# A minibinder for a Bacteroidota HTH luxR-type domain-containing protein

Our target was an HTH luxR-type domain-containing protein from Bacteroidota.

Target sequence: MYTGRYWVHLNMHHIPFSAPSVIVFNQRELMILNMIAEGLTNKEIGEKVFSSKRTVDSIRISMLRKSKSRNTAALIACSFRLGILT

Starting binder: SDVEDLIEALKRIASSSNGPDKALRIVEDFFDEIESSDDDDDDDDDDEDELQAAAVKLITKYFKKIFASRSS

Predicted structure:
């Protein structure tokens, strides 16, 4: 048994902005993504963002998970496909 | 140089039909082999980090060329 709020909300949110198709990277992730695309290592990126290379790698893994990419190459390709990288 | 050989092979596939999608899958499979290697996940970050960065740089150049031509 569901209320009318659930029913109306489901219909309104059924619009396929669908979360799986939309990837949202925060500002830190976008900065790191651009540096990855330029060929910087995790160590070099960490120096620029004042974080350890392990922290940078953790953020890279977070981006992989968000984009459903199995590896960094797929992340870059997905980013170009979506227009995040140009 | 092994990464450069991969990029050359991808260039040939990309010029055929369905090129970008096929090239992407081949790159994903190749990197999946490298990054998830049978050795274990306790790898030396410095060496693998440099190899990965070099590969990403070359692949990024390739994708810029492909997607730039599509945008115009």
């Amino acid at each position: 048994m569901y209320t009318g709020r659930y029913w109306v909300h489901l219909n309104m949110h059924h619009i396929p902005f669908s979360a799986p198709s939309v990837i949202v990277f925060n500002q830190r992730e976008l900065m790191i993504l651009n540096m990855i695309a330029e060929g910087l290592t995790n160590k070099e990126i960490g120096e620029k963002v004042f974080s350890s290379k392990r922290t940078v790698d953790s953020i890279r893994i977070s981006m992989l998970r968000k984009s459903k990419s199995r590896n960094t190459a797929a992340l870059i390709a997905c980013s170009f496909r979506l227009g995040i990288l140009t | 140089s092994d990464v450069e050989d991969l990029i050359e092979a991808l260039k040939r596939i990309a010029s055929s039909s369905n090129g970008p999608d096929k090239a992407l899958r081949i790159v994903e499979d190749f990197f999946d082999e490298i990054e998830s290697s049978d050795d274990d996940d306790d790898d030396d970050d410095d060496d693998e980090d440099e190899l990965q960065a070099a590969a990403v740089k070359l692949i990024t150049k390739y994708f810029k060329k492909i997607f730039a031509s599509r945008s115009s």

All the structures and binding outcomes here came from computation, and none was measured in a laboratory.

## The faces of binder helices 2 and 3

We began with E28→M and K64→G, which together were predicted to be harmless but no help, so the starting design remained our baseline. In binder helix 2, methionine kept the glutamate's hydrogen bond to target N71, a backbone interaction, and its contact with target A74. In helix 3, glycine gave up most of the lysine's contact with target F80, but binder A68 now met that ring, perhaps compensating.

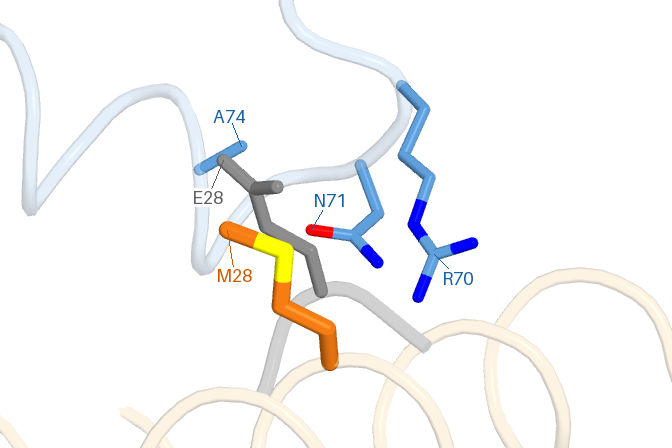
E28→M beside target R70, N71 and A74, with the old side chain in gray, the new one in orange and target residues in blue. Only one of the repeated predictions is pictured each time, with dashes for its possible hydrogen bonds; the description keeps to bonds found in a majority of the models.

The next mutant, F31→M with V56→L, was about as likely to bind as the baseline, by the model, and was set aside. Binder F31, in helix 2, had rested against target N71 and A73, which methionine only grazed. In helix 3, V56 had nestled among target I36, T72 and I76, whereas the longer leucine met T72 and A73. Binder Q52 and T60 also lost their hydrogen bonds to the target. Opposing effects could have been hidden within this pair.

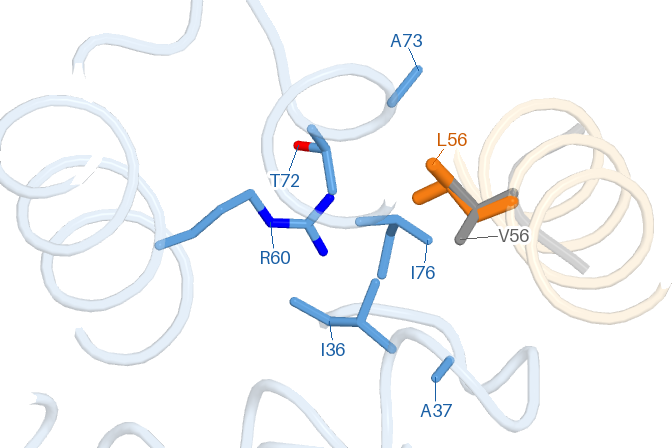
V56→L among target I36, A37, R60, T72, A73 and I76.

Combining D29→E with F63→I made no real difference in silico, and neither change was kept. In binder helix 2, glutamate lost the salt bridge that D29 had made with target R70. In helix 3, isoleucine covered the same target residues as phenylalanine had: I76, A77 and F80. That greasy patch apparently accepted an aliphatic side chain in place of a ring.

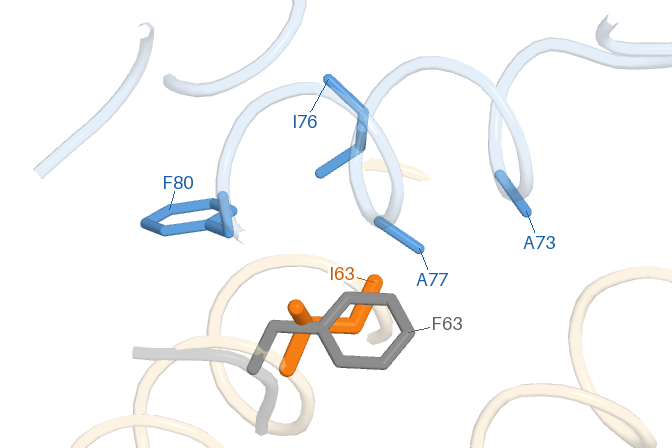
F63→I facing target A73, I76, A77 and F80.

D32→K with T60→F was expected to reduce affinity, and we stayed with the baseline. Binder D32 had formed a salt bridge with target R70, while binder T60 had hydrogen-bonded to the backbone of target A37 and lain against A37 and F80. The model could not place this mutant reliably, so we had no new contacts to read. A lysine facing arginine might repel it, and a bulky ring without a hydroxyl might fit poorly at position 60, but the two possibilities could not be separated.

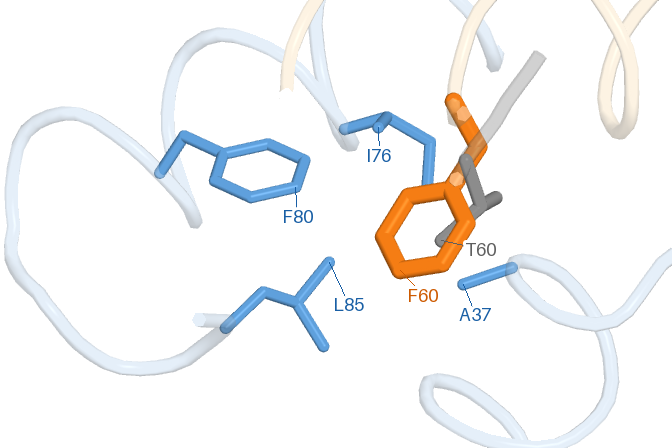
T60→F near target A37, I76, F80 and L85.

## The binder's periphery

Then came R70→A, at the binder's own R70 near the end of helix 3, and it left predicted affinity essentially unchanged. Neither arginine nor alanine held a lasting contact with the target, so there was probably little to lose. The baseline stood.

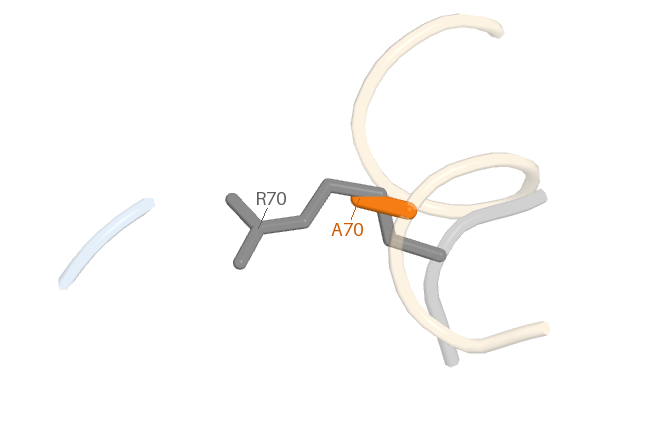
Binder R70→A, with no target residue near enough to show.

G19→S, in the loop before binder helix 2, was predicted to be harmless, though it earned no place in the baseline. Serine restricts a backbone more than glycine does, but neither residue engaged the target.

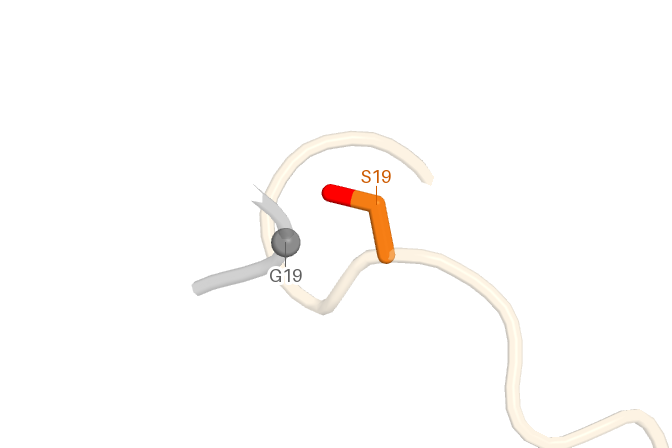
G19→S, with no target residue within drawing range.

With L24→D, the mutant came out level by the score and was not retained. Leucine in binder helix 2 had touched target A77, and aspartate did not. Binder E28 and F31 also lost contacts around target N71 and A73, while binder I59 gained one with A73. The interface seemed able to rearrange and absorb the loss.

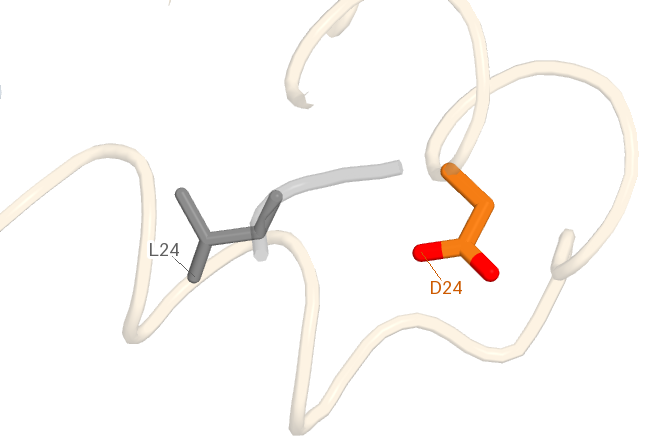
L24→D, with the old binder overlaid on the new pose and no target residue close enough to show.

F67→I, late in binder helix 3, neither outperformed nor underperformed in silico, so phenylalanine stayed. The ring had reached both target F80 and R81, while the smaller isoleucine reached only F80. Hydrophobic cover for F80 may have been all this position needed to supply.

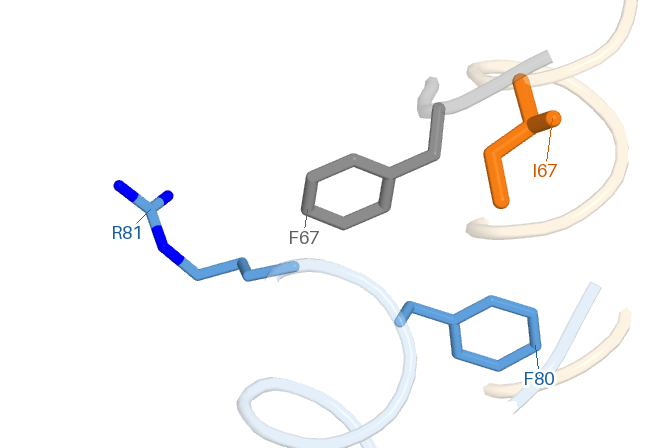
F67→I next to target F80 and R81.

## Around target R60 and T72, and out to the rim

Q52→R was expected to enhance affinity, and this mutant became the baseline. Glutamine in binder helix 3 had hydrogen-bonded to target T72. Arginine instead lay along T72 and target R60, which put two positive charges close together. That sounds unfavorable, but arginines can stack when acidic groups are nearby, and binder E35 now formed a salt bridge with target R60. Binder I59 also came against target A73. The added contact and charge pairing plausibly outweighed the repulsion.

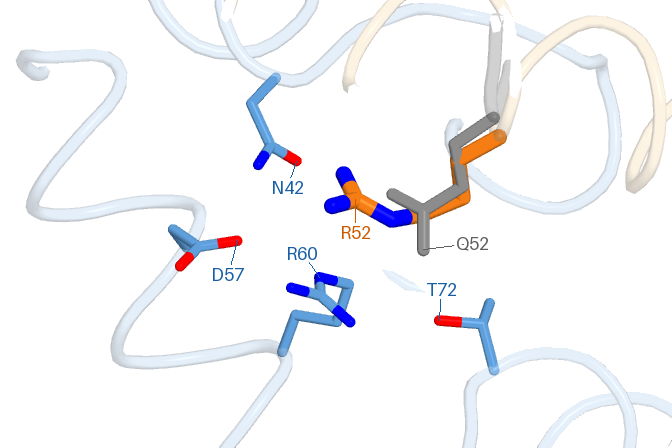
Q52→R near target N42, D57, R60 and T72, with the old binder overlaid on the new pose.

On that background, D21→E had no appreciable effect on predicted binding and was not adopted. The change lengthened an acidic side chain early in binder helix 2, but neither version settled against the target.

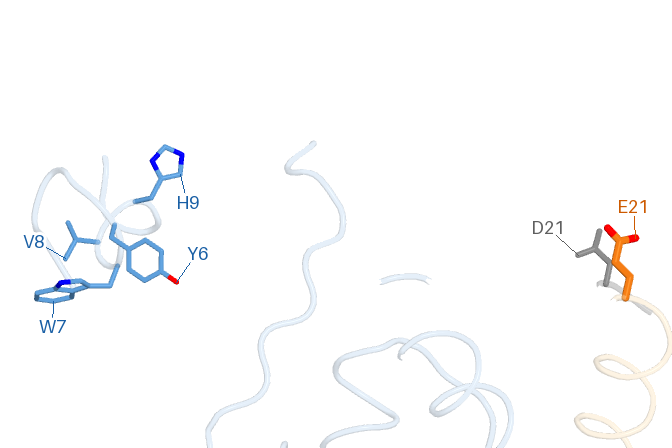
D21→E with target Y6, W7, V8 and H9.

We saw binder R70→A again, now alongside R52, and it was on a par with the baseline by the score. The position still made no persistent contact with either side chain, and the arginine was left in place.

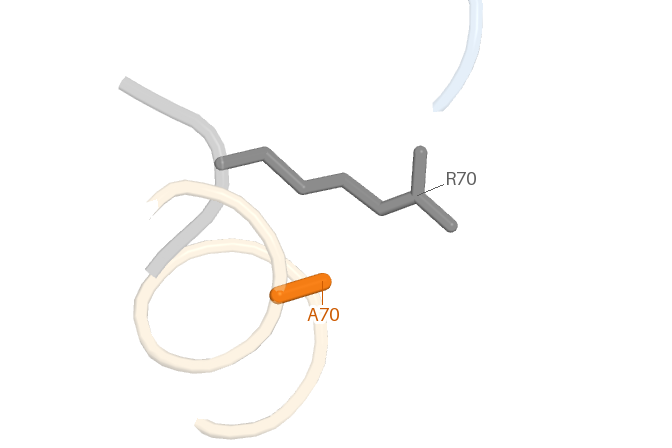
Binder R70→A, with the old binder superimposed on the new pose and no target residue nearby to draw.

D29→Q was predicted to be neither helpful nor harmful, and it was passed over. In this baseline, binder D29 had already lost its salt bridge with target R70, so neutral glutamine had no pairing to break and formed no contact of its own. Elsewhere, binder R52 picked up a salt bridge with target D57, to no evident benefit.

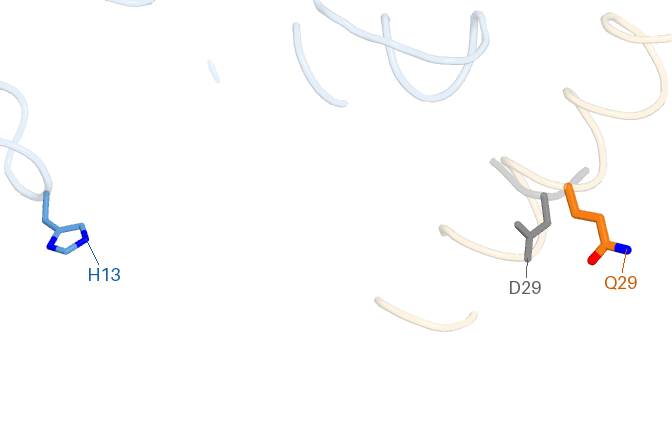
D29→Q with target H13.

Binder R70→L left the mutant no more or less likely to bind, by the model, and the baseline held. Leucine offered a hydrophobic surface but, like the arginine, found no partner on the target.

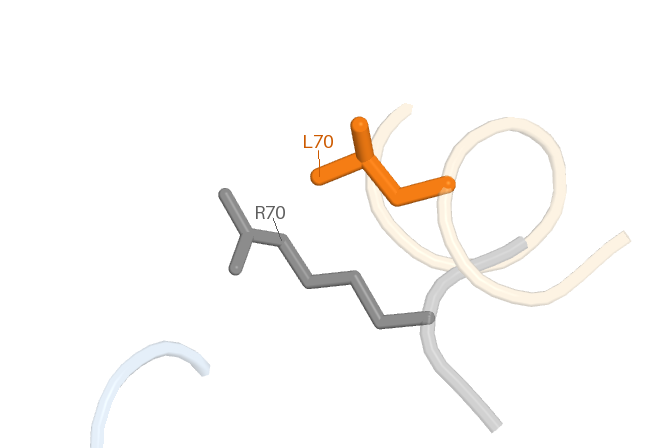
Binder R70→L, with the old binder laid over the new pose and no target residue in range.

R52→Y underperformed in silico, so arginine stayed. Tyrosine restored a hydrogen bond to target T72 but gave up the arginine's contact with target R60. Binder E35 lost its salt bridge with that R60, binder D32 its hydrogen bond to target N71, and binder F31 its contact with T72. New contacts with target G39 and I76 evidently did not compensate. Both glutamine and tyrosine bonded to T72 and both trailed arginine, which suggested that the network around target R60 mattered more than that bond.

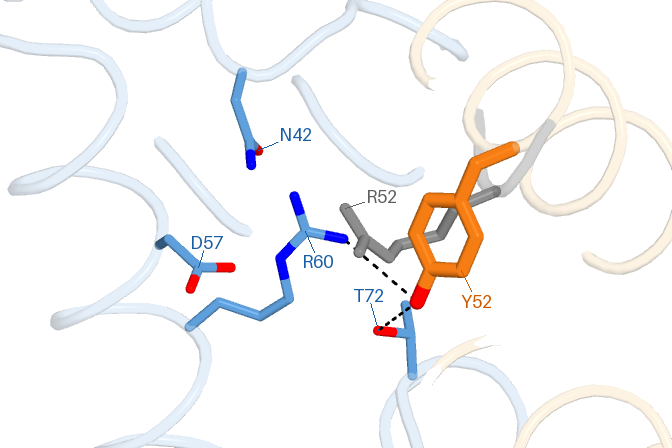
R52→Y among target N42, D57, R60 and T72.

Binder R70→M was expected to leave affinity about where it was, and it was not carried forward. Methionine stayed clear of the target, as arginine had. Farther away, binder R52 paired with target D57 and binder E28 slipped off target A74, shifts with no obvious link to the change.

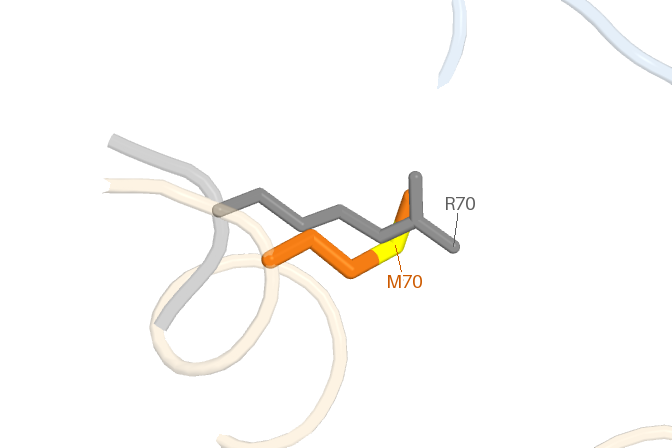
Binder R70→M, with the old binder overlaid on the new pose and no target residue close enough to draw.

The mutant pairing D21→E with L24→I was superior by the score, and both changes entered the baseline. Binder position 21 still had no stable partner. Farther along helix 2, L24 by now only brushed target A77, and isoleucine brushed both A77 and R81. Binder E28 gained contact with target A73, and binder R52 bridged to target D57. Since D21→E alone had been neutral, the gain probably came from isoleucine or from the combination, although such light contacts did not explain it well.

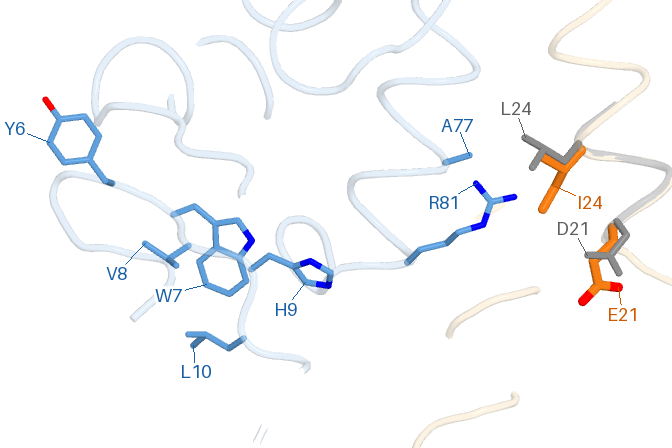
L24→I and D21→E, with target Y6 through L10, A77 and R81.

## Target A73 and the polar edge near N42

I59→V, in binder helix 3, was predicted to be harmless but brought no gain, so isoleucine stayed. Valine, one carbon shorter, no longer reached target A73. That contact seemed dispensable on its own.

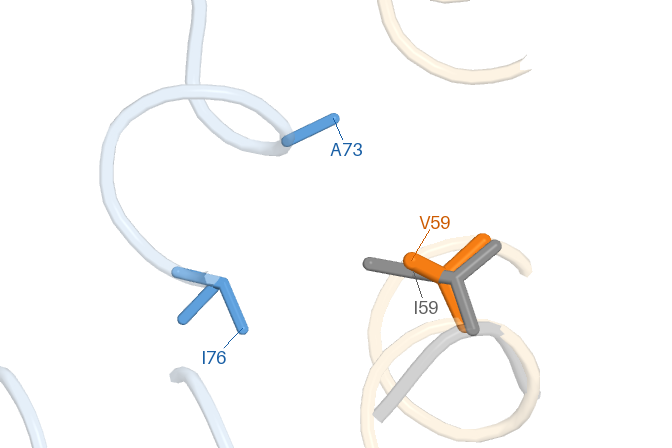
I59→V opposite target A73 and I76.

F31→M, this time by itself, was far more likely to bind, by the model, and became the baseline. Phenylalanine had lain against target N71, T72 and A73, and methionine kept N71 and A73. Salt bridges appeared from binder E28 to target R81 and from binder D49 to target K53. Meanwhile, binder R52 traded its bridge with target D57 for contact with T72, binder F63 left target I76, and binder K64 left target F80.

A slimmer, flexible side chain may have let the helices settle in a way that favored the new charge pairs. Remember, though, that the same change had been neutral alongside V56→L in the starting design. Either that leucine had masked the benefit, or methionine needed the changes adopted since.

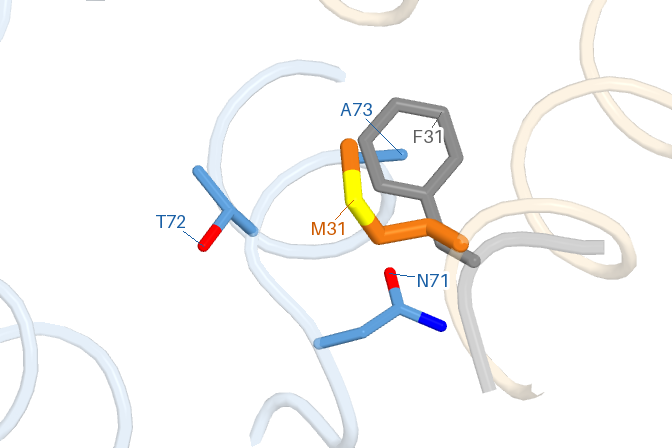
F31→M against target N71, T72 and A73.

D49→E with I59→L was expected to reduce affinity sharply, and both changes were dropped. Binder D49, in helix 3, had hydrogen-bonded to the backbone of target N42 and K43 and formed a salt bridge with target K53. The longer glutamate still met target T41 and N42, adding a hydrogen bond to N42, but lost both K43 and K53. At binder position 59, leucine touched target A73 and I76 just as isoleucine had, while binder E28 lost contact with target A74. The contacts pointed toward a misplaced carboxylate at position 49, but neither change was tested alone.

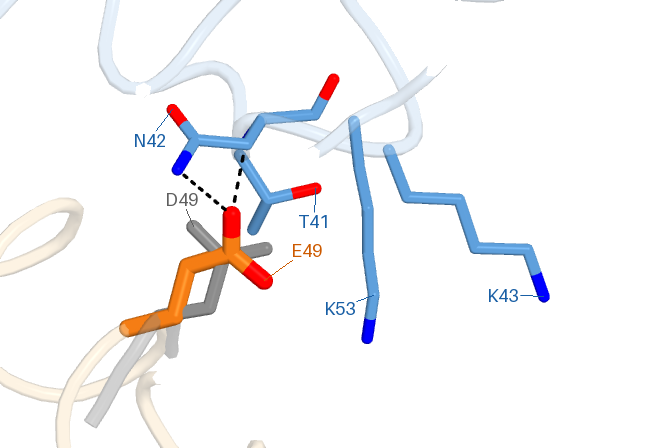
D49→E beside target T41, N42, K43 and K53.

## The interface as a whole

The best design carried D21→E, L24→I, F31→M and Q52→R. It far outperformed the starting design in silico, and its interface was predicted with confidence.

Final binder: SDVEDLIEALKRIASSSNGPEKAIRIVEDFMDEIESSDDDDDDDDDDEDELRAAAVKLITKYFKKIFASRSS

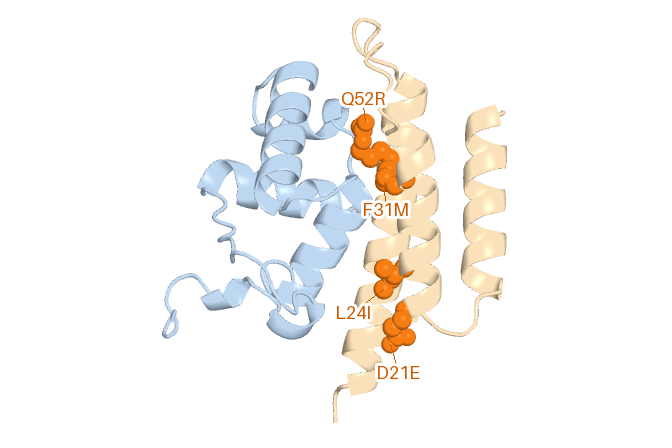
The whole final complex, with the target in pale blue, the binder in pale orange and side chains that differ from the start as orange spheres.

So what did this target want? The predictions favored a largely hydrophobic stripe along binder helix 3, with V56, I59, T60, F63 and F67 covering target I36, A37, A73, I76, A77 and F80. Aliphatic replacements were tolerated at 56, 59, 63 and 67, and T60 added a hydrogen bond to the backbone of target A37. In helix 2, the preference was for flexible methionine at 31, against target N71 and A73, at least in the later background, and possibly for isoleucine at 24.

Around that core, the models favored acidic side chains facing the target's positive charges: binder E28 with target R81, D32 with target R70, E35 with target R60, and D46 and D49 with target K53. Of these, E28 had been replaceable early on, before its salt bridge formed. At binder position 52, arginine lying along target R60 and T72 was preferred to glutamine or tyrosine, while binder positions 19, 21, 29 and 70 appeared indifferent to the changes tried alone. The predictions argued for avoiding tyrosine at 52, lysine at 32 together with phenylalanine at 60, and glutamate at 49 together with leucine at 59.